Engineer: The target is riboflavin kinase from Candidatus Hadarchaeia: MPEKSWIELLMLLAGEGATREEIRISSASLARHFGVSKQTVIRKLGELEERSLISRRVEPRGQFIRITSAGMSALRAMHQELEKILKQEPAKITLTGKVVTGMGEGSYYVGHPGYSEQFKRELGYLPYPGTLDIKLDRASLELKETLMRLPSKQVSGFKTSERTFGPVKIFPSKLKGETGAVVIPNRTHHTDILEIIAPHNLRKAIGLKDGDPVKVEVFL

The starting minibinder is: RRRRRDDASDAWFRSRSPRVISRLERYFSGKSRRSLRFLFRFFYFNEGDVRLALFLRALLRRR

Analyst: Every structure and every change in binding here is a prediction, not a measurement.

Engineer: Could the binder mutation p.Leu24Ile weaken the interaction with the target?

Analyst: Yes, it likely weakens it greatly. Leu24, in helix 2, rests against target Ile85, and the candidate has no reliably modelled pose. Isoleucine is also hydrophobic but branches next to the backbone, which may suit this helical site poorly. The starting design remains the baseline.

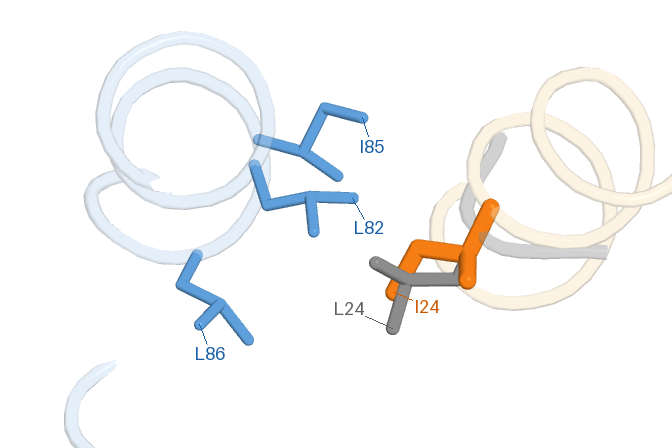
The p.Leu24Ile mutation on the earlier pose, with the old side chain gray, the new one orange, and target Leu82, Ile85 and Leu86 blue. Throughout, dashed lines are the polar contacts of just the one model drawn; the text follows the consensus of the predictions, so the two can differ.

Engineer: Is binding preserved, improved, or reduced following p.Arg16Leu + p.Ser22Arg + p.Leu56Val?

Analyst: Improved, the predictions say. In a binder loop, Arg16 hydrogen-bonds to the backbone of target Glu89 and touches Ala91, whereas Leu16 grazes target Leu86 and Ala91. Binder positions 22 and 56 make no lasting contact, but Trp12 gains target Ala91 and Leu220. Better hydrophobic packing may help, though no single mutation can be credited. This becomes the baseline.

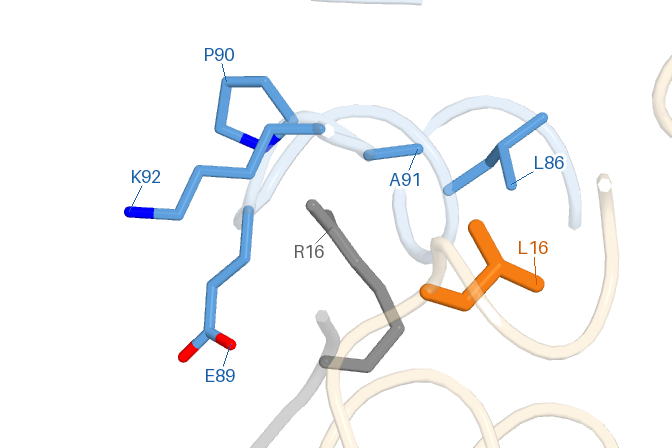
The p.Arg16Leu mutation near target Leu86, Glu89 and Ala91.

Engineer: Does p.Ser17Lys + p.Ser32His + p.Phe42Trp show enhanced affinity over the baseline?

Analyst: No, predicted affinity is diminished. Lys17 loses the serine's hydrogen bond to target Glu89, while loop position 32 stays off the interface. In helix 3, Trp42 keeps target Leu75 and Met78 but trades Ala14 for His79. The pose shifts, perhaps to accommodate the larger ring.

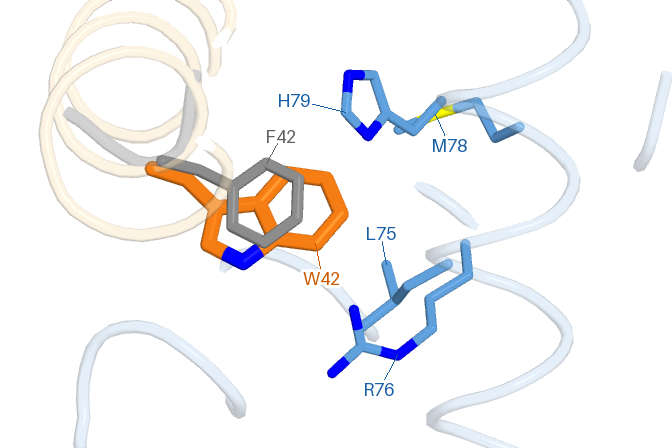
The p.Phe42Trp mutation on the new pose, near target Leu75, Met78 and His79.

Engineer: Could p.Ala8Val + p.Phe42Trp + p.Leu52Ala weaken the interaction?

Analyst: Yes, it likely does. In a shifted pose, binder position 8 leaves target Arg149 for a patch including Ile93, Leu147 and Leu150. However, Trp42 loses target Leu75 and Met78, and Ala52 in helix 4 scarcely reaches target Leu82 and Leu86, which the leucine covers. These losses may outweigh the gain.

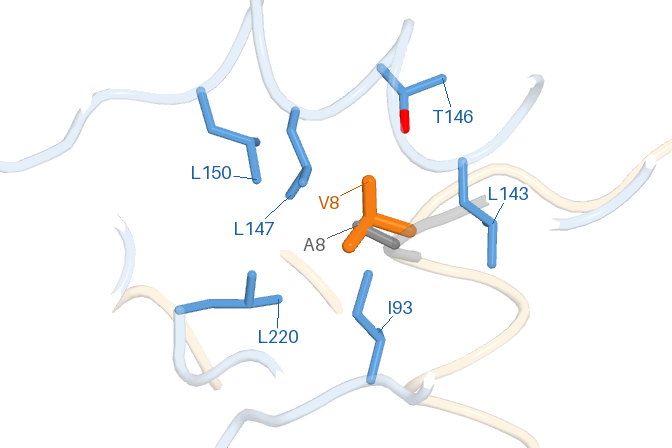
The p.Ala8Val mutation on the new pose, near target Ile93, Thr146, Leu147 and Leu150.

Engineer: Is binding preserved, improved, or reduced following p.Arg23Ser + p.Ser35Leu + p.Leu52Ala?

Analyst: Sharply reduced in the prediction, with no dependable pose. In the baseline, Arg23 hydrogen-bonds to target Gln88, and Ser35 to target Glu8. Ser23 may be too short to reach, Leu35 has no hydroxyl, and Ala52 again removes hydrophobic bulk. Any of these could contribute.

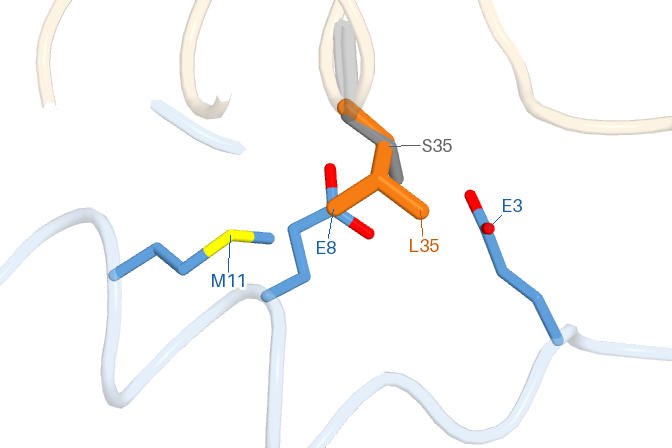
The p.Ser35Leu mutation on the earlier pose, near target Glu3, Glu8 and Met11.

Engineer: Does p.Lys31Phe show enhanced affinity over the baseline?

Analyst: Yes, predicted affinity is greatly enhanced. The binder's loop residue Lys31 has no stable partner, whereas Phe31 lies against target Glu8 and Met11. The ring plausibly covers the methionine and the nonpolar stem of the glutamate, extending the interface. This candidate is the new baseline.

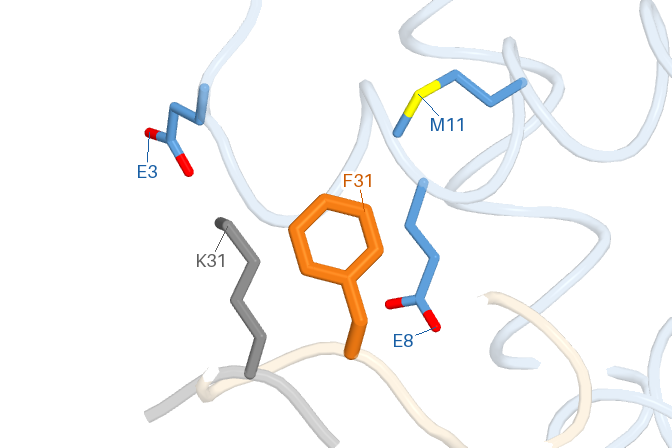
The p.Lys31Phe mutation near target Glu3, Glu8 and Met11.

Engineer: Could p.Tyr27Phe weaken the interaction?

Analyst: Yes, it likely weakens it severely. This helix 2 ring still meets target Met78 and Leu82, and the residue even adds Glu81 and a backbone hydrogen bond to Lys4. Elsewhere, binder Leu16 and Val20 lose target Leu86. The contacts don't clearly explain why removing a hydroxyl costs so much.

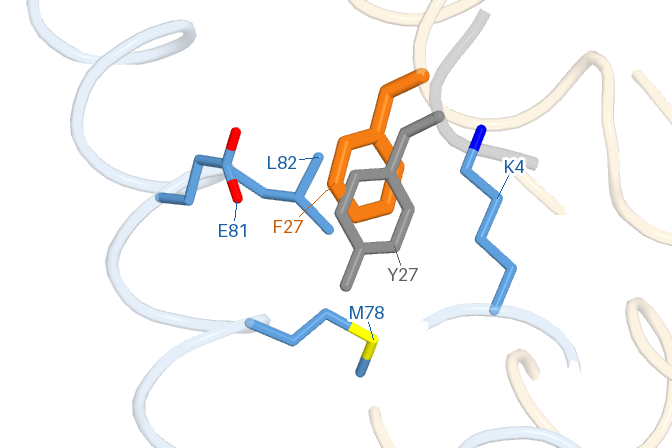
The p.Tyr27Phe mutation near target Lys4, Met78, Glu81 and Leu82.

Engineer: Is binding preserved, improved, or reduced following p.Leu39Phe + p.Phe43Arg + p.Leu52Ser?

Analyst: Greatly reduced, by prediction, and the pose is uncertain. In the baseline, Leu39 touches target Met11, and Phe43 covers target Met78, His79 and Leu82. Extra bulk at 39, a charge at 43 and a small polar group at 52 probably fit this largely hydrophobic surface badly.

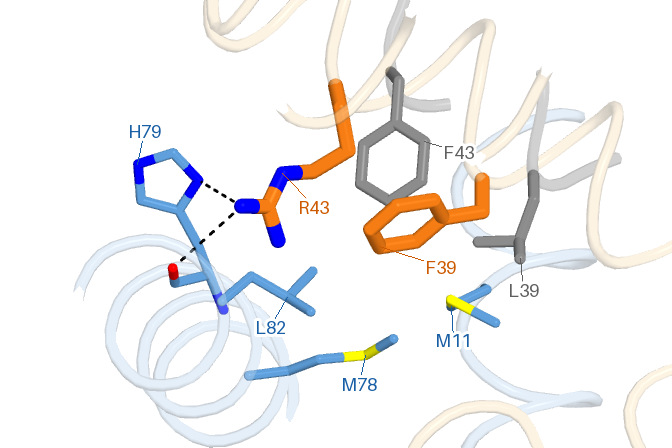
The p.Leu39Phe + p.Phe43Arg mutations near target Met11, Met78, His79 and Leu82.

Engineer: Does p.Ser17Glu + p.Arg19Asp + p.Val50Ala show enhanced affinity over the baseline?

Analyst: No, expected affinity is much diminished. Binder Ser17 hydrogen-bonds to target Glu89, and binder Arg19 forms a salt bridge with it. Both acidic replacements lose contact, consistent with repulsion between like charges. Ala50 also gives up the valine's packing against target Pro151.

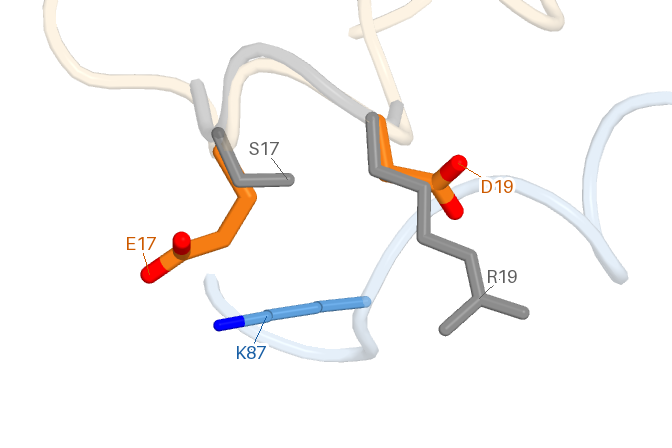
The p.Ser17Glu + p.Arg19Asp mutations on the new pose, with target Lys87.

Engineer: Could p.Leu16Phe + p.Tyr27Phe + p.Glu47Phe weaken the interaction?

Analyst: Yes, a large loss is likely. Phe16 keeps target Leu86 and adds Ala91, while Phe27 keeps the tyrosine's partners. Phe47, in helix 3, spreads onto target Met72, Leu75 and Arg76 but loses the hydrogen bond to His79. Since p.Tyr27Phe is costly alone, the other mutations are hard to judge.

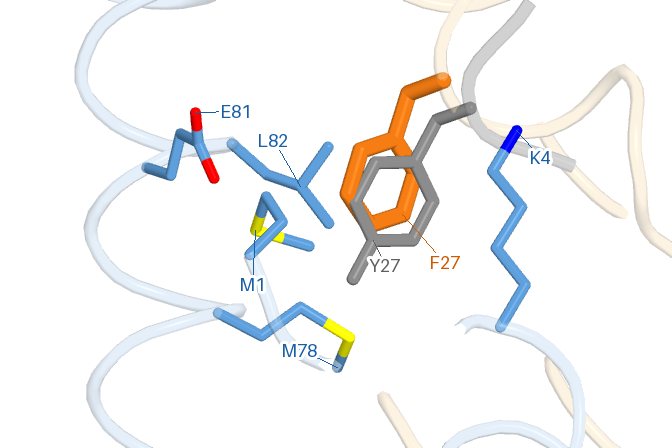
The p.Tyr27Phe mutation near target Met1, Lys4, Met78 and Leu82.

Engineer: Is binding preserved, improved, or reduced following p.Asp7Arg?

Analyst: Preserved, as modelled. Either side chain at this helix 1 position only brushes target Thr146, which may be why reversing the charge matters little. The baseline keeps Asp7.

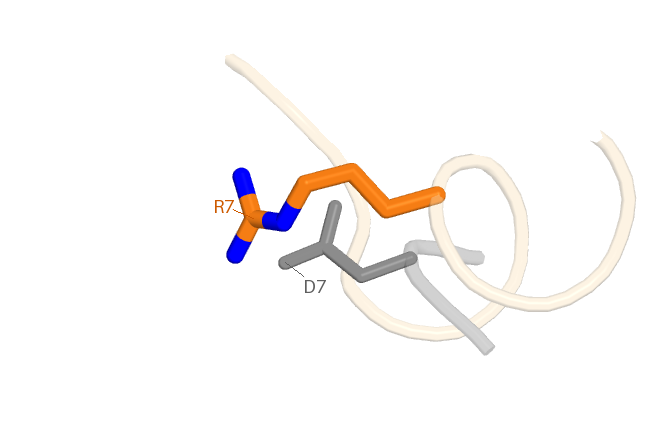
The p.Asp7Arg mutation, with no target residue close enough to draw.

Engineer: Does p.Leu24Val + p.Asn46Gly + p.Glu47Leu show enhanced affinity over the baseline?

Analyst: No, computed affinity is diminished. The pose shifts, and the shorter Val24 only skims target Ile85 and Leu86, where leucine fits closely. Gly46 loses a hydrogen bond to the backbone of target Ala14, and Leu47 touches target His79 without bonding to it. Both packing and polar losses may matter.

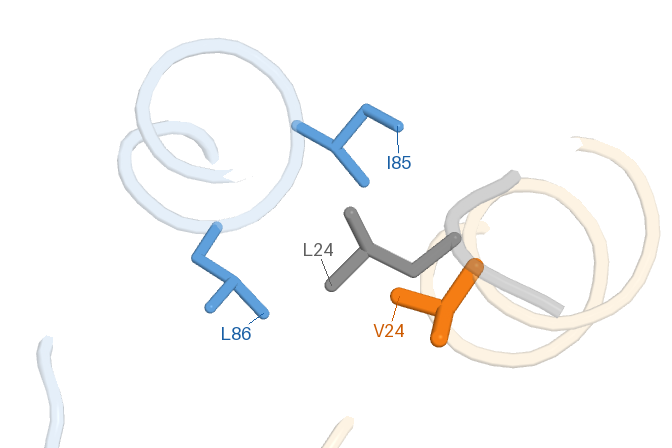
The p.Leu24Val mutation on the new pose, near target Ile85 and Leu86.

Engineer: Could p.Leu16Val + p.Phe38Trp + p.Leu52Arg weaken the interaction?

Analyst: Yes, it likely weakens it drastically, leaving no trustworthy pose. Val16 shortens a side chain that meets target Leu86, and Trp38 enlarges a ring seated against target Leu12 and His33. Arg52 would bring charge to target Leu82 and Leu86, a plausible but unisolated cause.

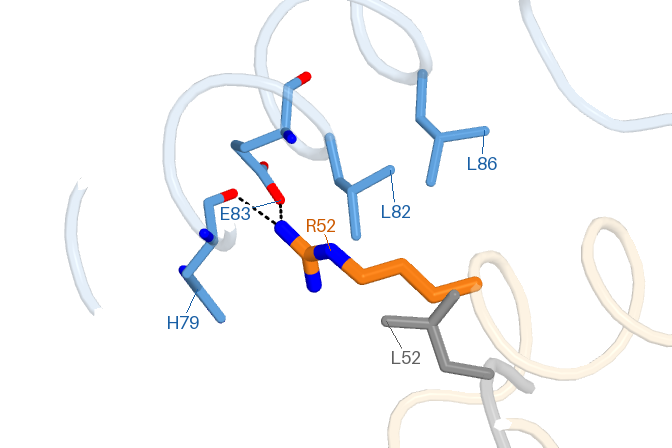
The p.Leu52Arg mutation near target His79, Leu82, Glu83 and Leu86.

Engineer: Is binding preserved, improved, or reduced following p.Leu16Ile + p.Phe31Ser + p.Leu52His?

Analyst: It is predicted to be far lower, and the binder cannot be placed reliably. Ile16 reshapes the side chain facing target Leu86, Ser31 removes the ring lying on target Glu8 and Met11, and His52 offers a polar ring to target Leu82 and Leu86. Lost hydrophobic packing is a reasonable inference.

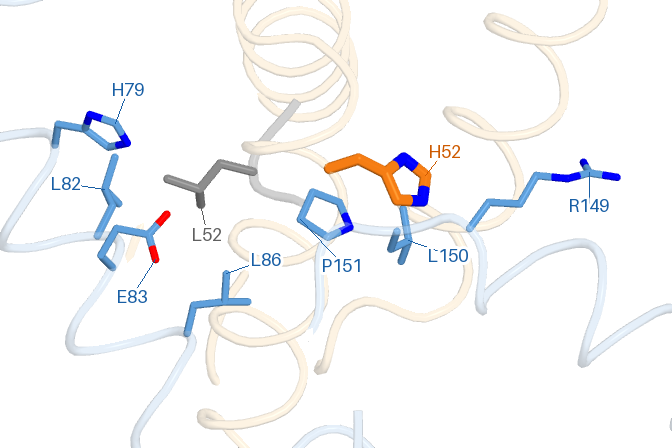
The p.Leu52His mutation on the earlier pose, near target Leu82, Glu83, Leu86 and Pro151.

Engineer: Does p.Arg4Ala + p.Asp7Arg + p.Leu39Val show enhanced affinity over the baseline?

Analyst: Yes, predicted affinity is enhanced. Binder position 4 stays off the interface, position 7 still grazes target Thr146, and Val39 keeps the leucine's contact with target Met11. Binder Leu54 gains target Leu150, but other contacts are lost, so the cause is unclear. As p.Asp7Arg alone changes little, the other mutations or the combination probably matter. All three join the baseline.

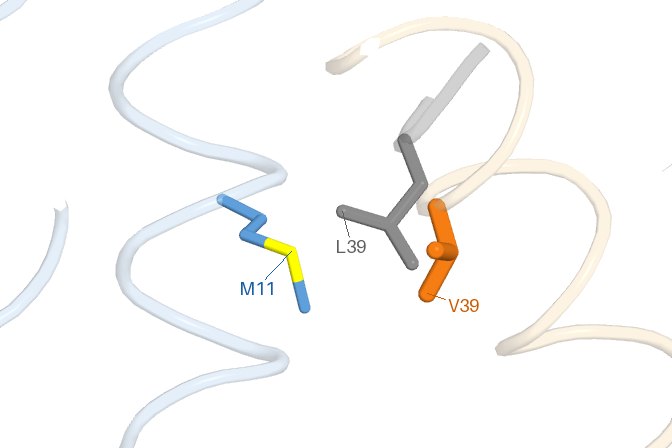
The p.Leu39Val mutation beside target Met11.

Engineer: Which design is best overall?

Analyst: The one carrying p.Arg4Ala + p.Asp7Arg + p.Arg16Leu + p.Ser22Arg + p.Lys31Phe + p.Leu39Val + p.Leu56Val. Its interface is confidently modelled, and it is predicted to bind far better than the start: RRRARDRASDAWFRSLSPRVIRRLERYFSGFSRRSLRFVFRFFYFNEGDVRLALFVRALLRRR

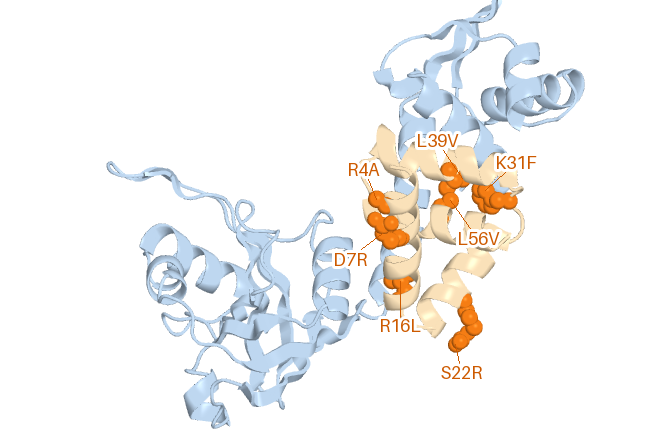
The final complex, with the target pale blue, the binder pale orange, and side chains that differ from the start as orange spheres.

Engineer: What does this target want from a binder?

Analyst: The predictions favor hydrophobic cover for the target helix bearing Leu75, Met78, Leu82, Ile85 and Leu86, supplied by binder Trp12, Leu16, Val20, Leu24, Tyr27, Phe28, Phe42, Phe43 and Leu52. Binder Phe31, Phe38 and Val39 extend that cover to the target helix bearing Glu8, Met11 and Leu12. Single mutations give the clearest evidence: phenylalanine at 31, leucine at 24 and tyrosine at 27.

Around this core, the favored designs keep polar partners: binder Ser17 and Arg19 for target Glu89, Ser35 for target Glu8, and Glu47 for target His79.

The predictions disfavor isoleucine at binder position 24 and phenylalanine at 27. Less certainly, because these appear only in combinations, they disfavor valine at 24, acids at 17 and 19, tryptophan at 42, and small, polar or charged replacements for Leu52.